# A minibinder against a bacterial transport ATP-binding protein

The starting design was a 72-residue minibinder, modelled with its first strand running between strands of the target, and two more strands and a helix packed alongside. Its target was a bacterial branched-chain amino acid transport ATP-binding protein.

Target sequence: MAQGLSQVPEGRHVFAGLTVMENLEMGAFLIRDKAENQRSLKMIFDRFPRLEERKNQDAATLSGGEQQMLAMGRALMSKPKLLLLDEPSMGLAPIFIIEIFDIIQDIQKQGMTVLLIEQNANKALSIADRAYVLETGKVVLTGSGADLLESDQVKKAYLGG

Starting binder: QDHDDNDFLFLLILPPPNVRIDIYNDKDGNLVVEFFYRGVLEAAATLPPGSSARAIRRRTREAVAEYDRKLQ

Folding the sequences together gives this model.
């Protein structure tokens, strides 16, 4: 649990029984600088104002989209060199999918390296600098996200026939 | 569920500059994902040919956890 706090695994993995605030603080468990942790927390609440509104609420009572946002905020509290997002949009309603990818792009613009794993990659390719398409463990295509979006090969594989 | 049945993954890297991630198939057909920090290989996942999307995701998560530990 303490290791891998910079990851956002598939699904909406929150620490049930802990508040929103406690979940975020767990992300900074290994960072001893209390002033830095407060600055990070402020940035998280600025990015996720709904989490701030619910900071004392049990994380288990959040909606699925809010739980996903909390998991992302918790990962960011660890100040990672690399943020892994493992199918972050899976199971979310379309409006939350849009919000999640807007947040990912904002994180990217702030200079963080993001490894994003997706199976339905229309939105993801629109923001990716470099993409790899895998078929059963084989790299079948690489390129920028923009190039892959226009590729006949990706269009065929994405539409599934 | 549906993602397991599809076995397609898009591995998408969103920018630079101290972290480099190399993704390729080696001579034996293994999928290799290598994680570098400032030019030094810090972690990797290697998966045999034909590995499922679920296996690839799991091993990638494990490699990133190792990466994080080494950079602490």
């Amino acid at each position: 649990m303490a290791q891998g706090l910079s990851q956002v695994p598939e699904g909406r993995h929150v620490f049930a029984g802990l508040t929103v605030m406690e979940n975020l603080e767990m992300g900074a468990f290994l960072i001893r600088d209390k002033a830095e942790n407060q600055r990070s927390l402020k940035m998280i609440f600025d990015r996720f104002p709904r989490l701030e509104e619910r900071k004392n609420q049990d994380a288990a009572t959040l909606s699925g989209g809010e739980q996903q946002m909390l998991a992302m905020g918790r990962a960011l509290m660890s100040k990672p060199k690399l943020l892994l997002l493992d199918e972050p949009s899976m199971g979310l309603a379309p409006i939350f999918i849009i919000e999640i990818f807007d947040i990912i792009q904002d994180i990217q613009k702030q200079g963080m390296t993001v490894l994003l794993i997706e199976q339905n990659a229309n939105k993801a390719l629109s923001i990716a600098d470099r993409a790899y398409v895998l078929e059963t463990g084989k790299v079948v295509l690489t390129g920028s996200g923009a190039d892959l979006l226009e590729s006949d090969q990706v269009k065929k594989a994405y539409l599934g026939g | 569920q549906d993602h397991d049945d599809n076995d397609f993954l898009f591995l998408l890297i969103l920018p630079p500059p101290n972290v480099r991630i190399d993704i390729y198939n080696d001579k034996d057909g293994n999928l290799v994902v290598e994680f570098f920090y400032r030019g030094v290989l810090e972690a990797a996942a290697t998966l045999p040919p034909g590995s499922s999307a679920r296996a690839i995701r799991r091993r990638t998560r494990e490699a990133v956890a190792e990466y994080d530990r080494k950079l602490q």

All structures and binding outcomes here were computed, and none was measured. Residues belong to the binder unless marked as the target's. Each round tested substitutions on the best sequence so far, the working design.

## Round 1: Asp4His + Leu31Ile

The predicted verdict on Asp4His + Leu31Ile was an impaired binder. Position 4 lost its faint contact with target Gln119, while position 31 kept target Leu134 but lost Gly137. The first strand also shed packing and a backbone hydrogen bond, although neither substitution could be blamed alone.

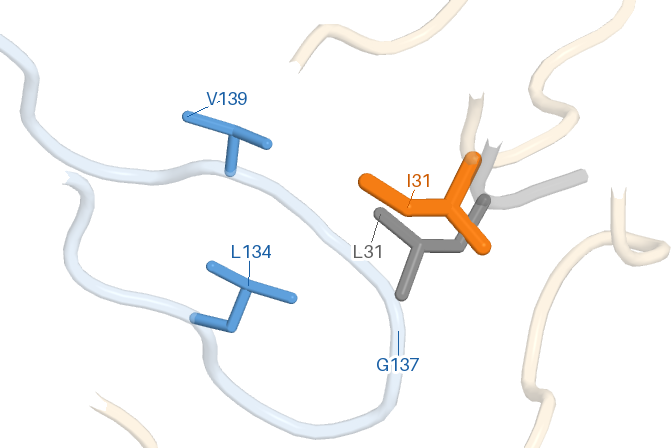
Leu31Ile beside target Leu134, Gly137 and Val139, with the old side chain gray, the new one orange and target residues blue. Dashes in these pictures mark polar contacts in a single prediction; only those that persist from model to model count as bonds in the text.

## Round 2: Leu9Glu + Phe35Trp

In the model, Leu9Glu + Phe35Trp left the design far worse at binding. Leu9 had rested on target Ile117 and Gln119, and Phe35 on target Leu82 and Leu115. The variant could not be placed reliably, so its contacts were unknown. Burying a charge or crowding in a larger ring might have been responsible.

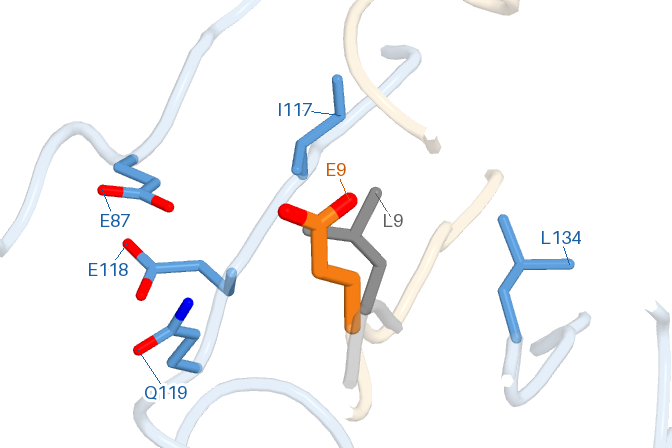
Leu9Glu near target Glu87, Ile117, Gln119 and Leu134.

## Round 3: His3Tyr

Once His3Tyr was in the sequence, predicted affinity was essentially unchanged. Histidine had only grazed target Glu10 and Gln119, and tyrosine grazed just the latter, so this loop position apparently had little to lose.

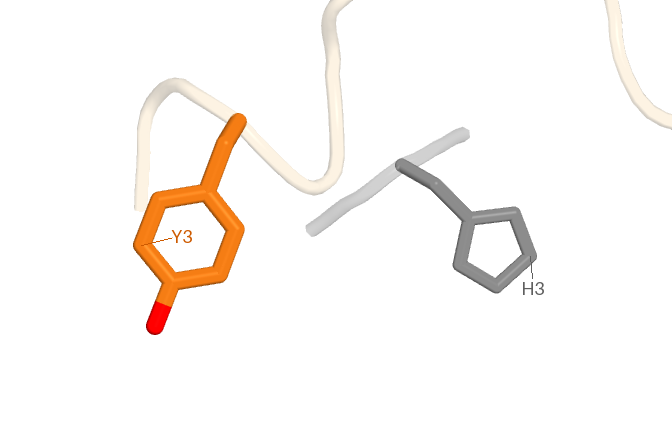
His3Tyr, with the old binder laid onto the new pose and no target residue close enough to draw.

## Round 4: Tyr37Phe

Computed binding strength for Tyr37Phe seemed level with the working design. Both rings lay against target Lys81, suggesting that the hydroxyl added little. The starting sequence remained the working design.

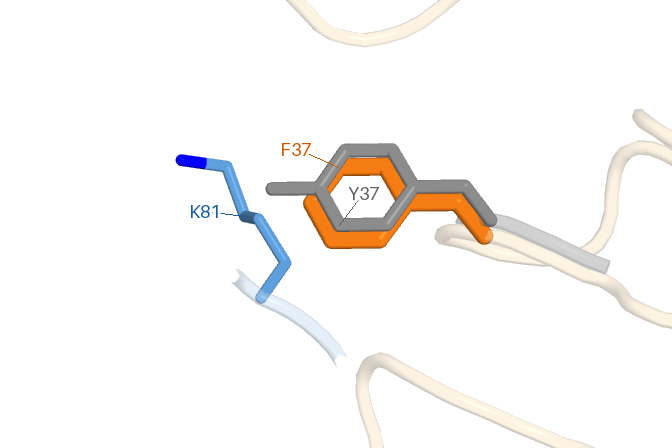
Tyr37Phe beside target Lys81.

## Round 5: Asp68Asn

For Asp68Asn, the predicted verdict was an improved binder. The helix's aspartate had hydrogen-bonded to target Ser6. Asparagine instead packed against target Pro80 and bonded to the backbone of target Lys81 and Leu82. Unlike a carboxylate, an amide can donate hydrogen bonds, which plausibly suited this stretch of backbone. Asp68Asn was carried forward.

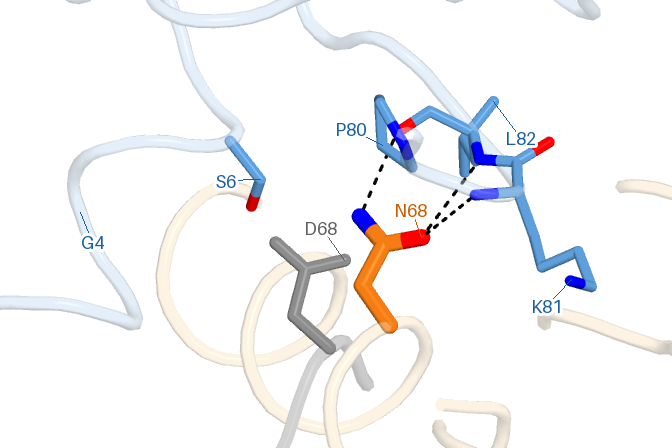
Asp68Asn among target Ser6, Pro80, Lys81 and Leu82.

## Round 6: Leu9His + Ile23Phe

Leu9His + Ile23Phe appeared to leave modelled binding no better or worse. The new working design's first strand had shifted, with Leu9 against target Ala121 and Val133 and backbone-bonded to target Glu118. His9 made only glancing contacts. Phe23 kept target Tyr132 and added Leu115, perhaps compensating.

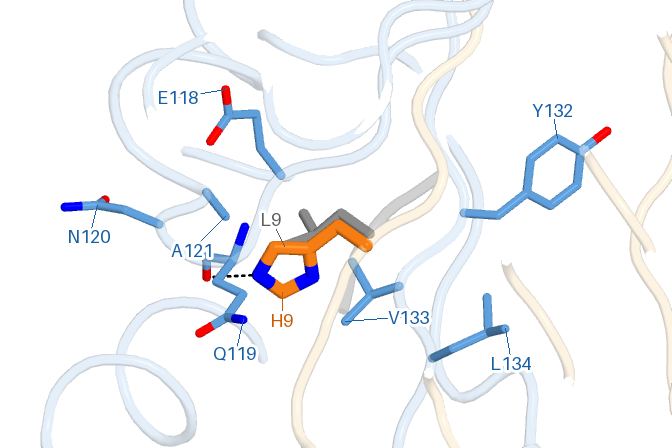
Leu9His near target Glu118, Ala121 and Val133.

## Round 7: His3Trp + Asn68Leu

With His3Trp + Asn68Leu in place, expected affinity stayed about the same. Position 3 moved its hydrogen bond from the backbone of target Ala157 to that of Gln119, and packed against target Ala121 and Tyr158. Leu68 lost the amide's bonds, a cost that tryptophan may have masked.

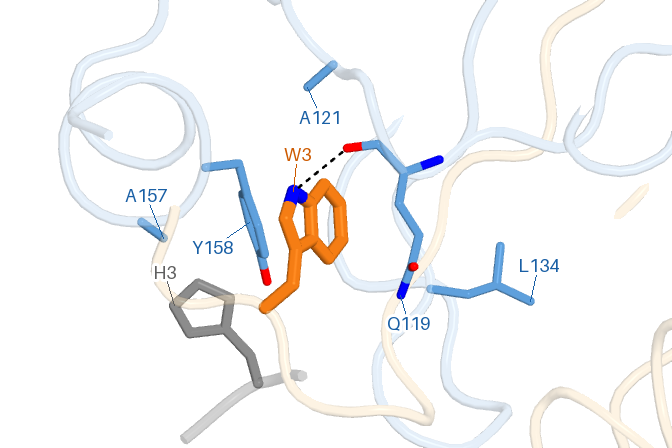
His3Trp near target Gln119, Ala121, Ala157 and Tyr158.

## Round 8: Leu11Ile + Tyr67Phe

Predicted binding strength for Leu11Ile + Tyr67Phe roughly matched the working design. Leu11 had occupied the hydrophobic patch around target Leu116 and Leu125. Ile11 met target Leu115 and Leu134 and paired with the backbone of target Tyr132, apparently exchanging one greasy site for another. Either ring at position 67 contacted target Leu82.

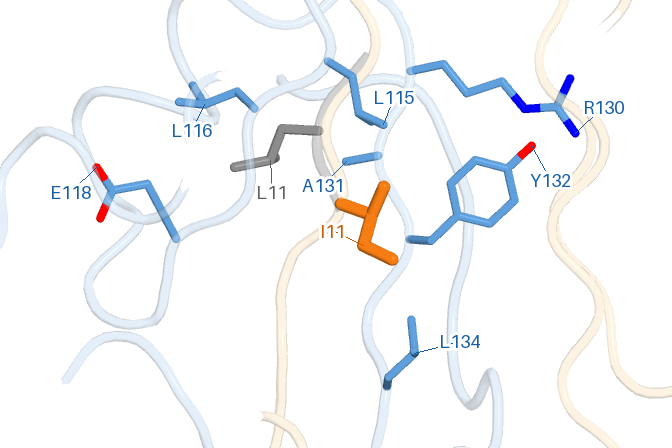
Leu11Ile among target Leu115, Leu116, Tyr132 and Leu134.

## Round 9: Val19Asn + Arg57Tyr

The computed verdict on Val19Asn + Arg57Tyr was a severely impaired binder. Arg57 had formed salt bridges with target Asp86 and Glu87. Tyrosine packed nearby but offered no charge, and Arg61 also lost its bridge to target Asp86. Lost charge pairing was a likely cause, though position 19 loosened from target Thr113 at the same time. The working design still carried only Asp68Asn.

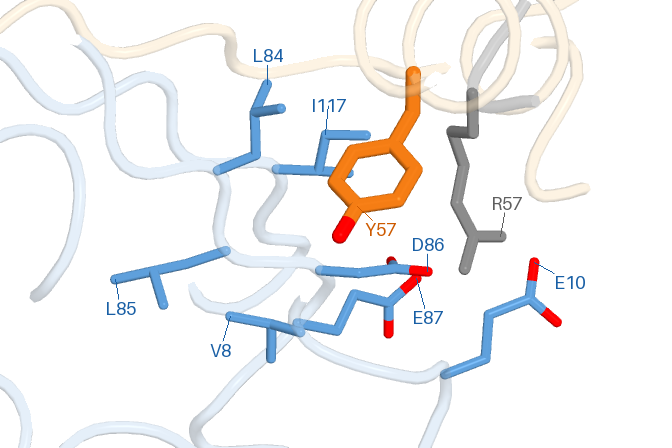
Arg57Tyr beside target Leu84, Asp86, Glu87 and Ile117.

## Round 10: Pro16Gly + Tyr67Phe

In the model, Pro16Gly + Tyr67Phe made the design far better at binding. Pro16 had made no lasting contact, whereas the Gly16 backbone hydrogen-bonded to target Thr113. Position 67 stayed on target Leu82, while Phe8 and Leu9 gained contacts with target Gln119.

Glycine has flexibility and a backbone NH that proline lacks, which may have let the loop and adjoining strand settle. Neither substitution was tested alone, however, and both were carried forward.

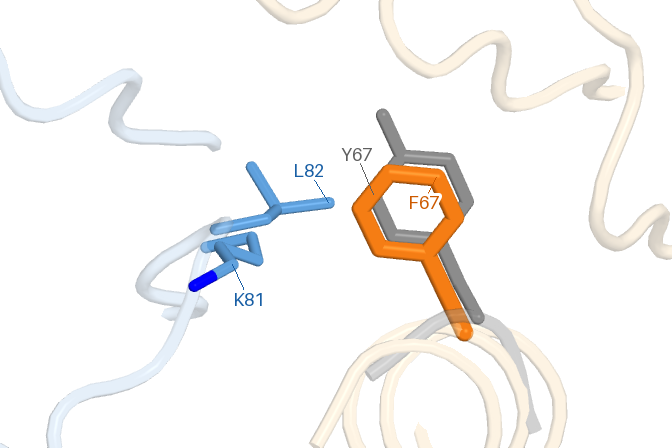
Tyr67Phe beside target Lys81 and Leu82.

## Round 11: Asn6Asp + Pro49Ser

Once Asn6Asp + Pro49Ser was introduced, predicted affinity hardly moved. Position 6 lost its backbone hydrogen bond to target Gln119, and position 49 still only brushed target Thr136. A new bond from Gln72 to the backbone of target Ser78 possibly offset the loss.

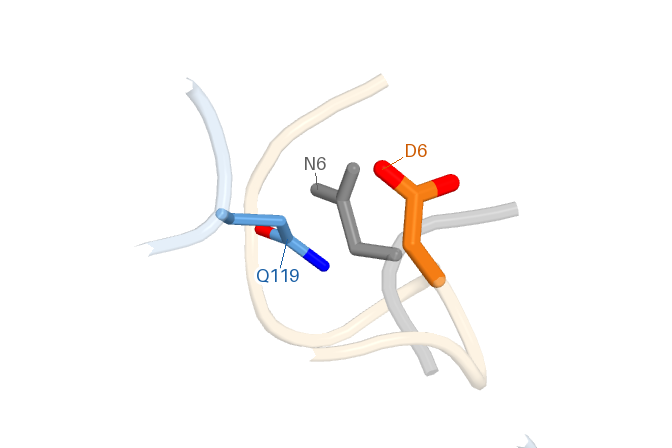
Asn6Asp beside target Gln119.

## Round 12: Asn6Asp + Pro15Glu

Modelled binding strength for Asn6Asp + Pro15Glu seemed on a par with the working design. Asp6 again lost the bond to target Gln119. Glu15 kept proline's contacts, adding a backbone bond to target Asp129 and a salt bridge with target Arg130. Polar groups must shed water to pair, which may have limited the benefit.

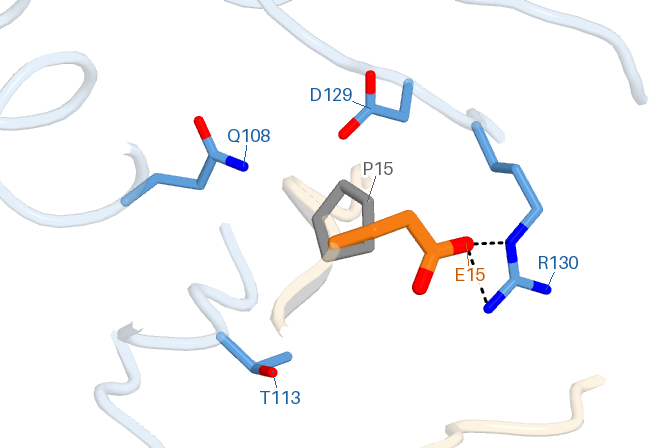
Pro15Glu near target Gln108, Asp129 and Arg130.

## Round 13: Pro17Asn + Ile21Pro

Pro17Asn + Ile21Pro was predicted to give an equivalent binder. Asn17 added a backbone hydrogen bond to target Gly111, while position 21 left target Leu82 and Leu115 for Thr113. Val19 picked up target Lys81 and Leu82, perhaps replacing some of isoleucine's packing.

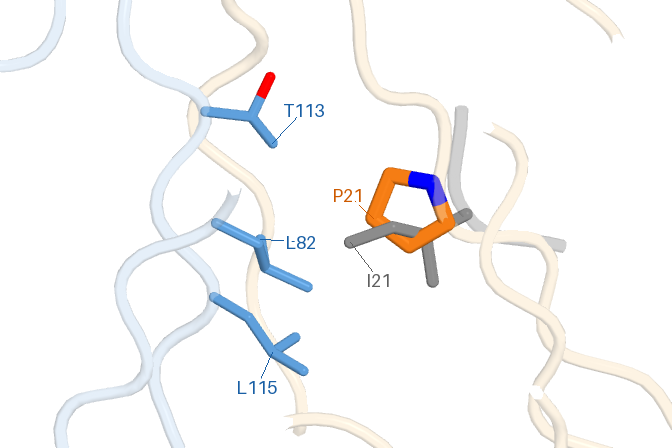
Ile21Pro near target Leu82, Thr113 and Leu115.

## Round 14: Arg61Tyr + Phe67Met

In the model, Arg61Tyr + Phe67Met neither helped nor hurt binding. Tyr61 replaced the salt bridge to target Asp86 with a hydrogen bond and spread onto target Pro9 and Ile117, which may have repaid the lost charge. Met67, also hydrophobic, kept the contact with target Leu82.

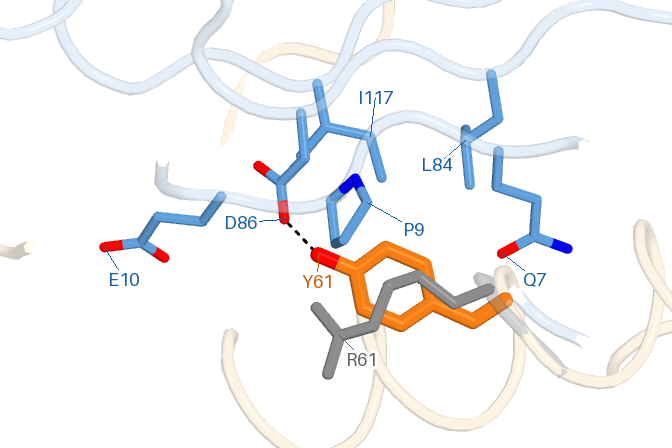
Arg61Tyr among target Pro9, Leu84, Asp86 and Ile117.

## Round 15: Leu71Ser

With Leu71Ser in the sequence, computed affinity held steady. The small serine largely gave up leucine's packing against target Lys81. That lysine gained a salt bridge with Glu42 and a bond to the Phe67 backbone, possibly balancing the change.

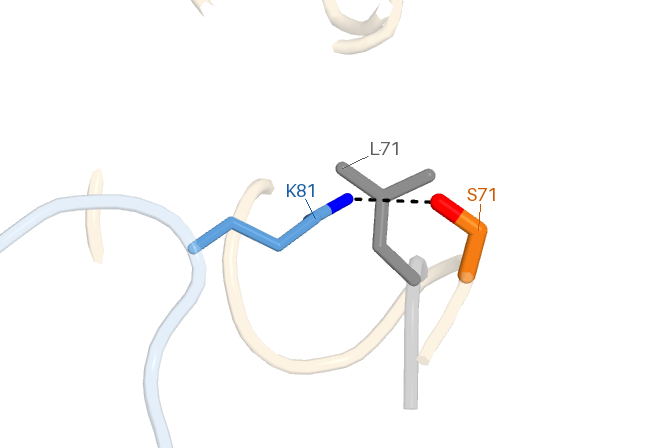
Leu71Ser beside target Lys81.

## Round 16: Asn25Leu + Arg61Tyr

Expected binding strength for Asn25Leu + Arg61Tyr stayed close to that of the working design. Leu25 traded hydrogen bonds to the backbone of target Gly137 and Val139 for packing on the latter, and backbone bonds to target Thr136 also disappeared. Tyr61 again packed broadly and bonded to target Asp86, so opposing effects may have cancelled.

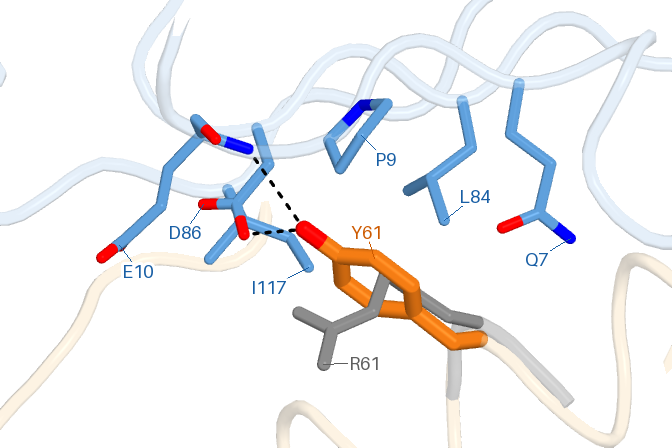
Arg61Tyr near target Gln7, Pro9, Glu10 and Asp86.

## Round 17: Val19Met + Phe35Tyr

The predicted verdict on Val19Met + Phe35Tyr was an equivalent binder. The longer Met19 reached target Leu82 as well as Thr113, while positions 35 and 21 both lost target Leu115. Hydrophobic packing seemed simply to have been redistributed.

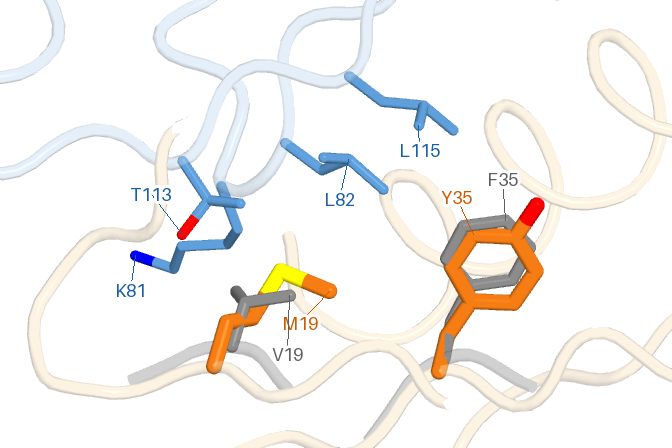
Val19Met + Phe35Tyr near target Lys81, Leu82, Thr113 and Leu115.

## Round 18: Pro17His

Pro17His appeared to leave modelled binding much as it was. Histidine kept proline's packing against target Gly111 and added a backbone hydrogen bond to it. The contacts did not explain why this brought no gain.

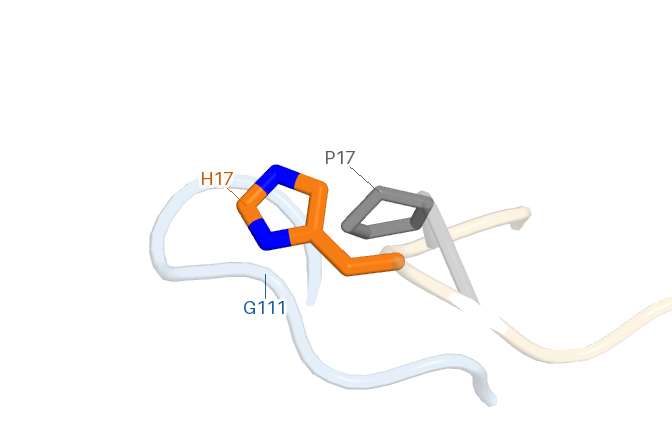
Pro17His beside target Gly111.

## The resulting design and the target's preferences

The best design was the working design from round 10, carrying Pro16Gly + Tyr67Phe + Asp68Asn. It was predicted to bind far better than the start, with a confidently modelled interface.

Final binder: QDHDDNDFLFLLILPGPNVRIDIYNDKDGNLVVEFFYRGVLEAAATLPPGSSARAIRRRTREAVAEFNRKLQ

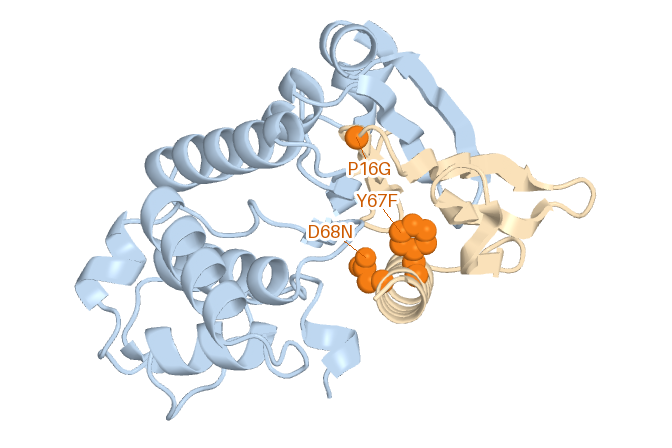
The whole final complex, with the target pale blue, the binder pale orange and side chains that differ from the start as orange spheres.

The predictions favored a hydrophobic strand from Phe8 to Leu14, with its backbone bonded to the target's strands and Phe10 and Leu12 packed around target Leu125. Beyond it, they favored flexible Gly16 beside target Thr113, in combination with Phe67 on target Leu82. Ile21 and Phe35 covered target Leu82 and Leu115, and Leu31 covered target Leu134.

Along the helix, they favored positive Arg57 facing target Asp86 and Glu87, and an amide over an acid at position 68. Positions 3, 17, 37 and 71 tolerated the single substitutions tried, and position 61 accepted tyrosine in both pairings.

What the predictions advised against came in pairs: an acid at 9 with a bulkier ring at 35, a polar residue at 19 with loss of the charge at 57, and, less severely, histidine at 4 with isoleucine at 31. Overall, they favored keeping the hydrophobic packing and the charge pairing at 57 intact, while extra contacts in the loops often brought no gain.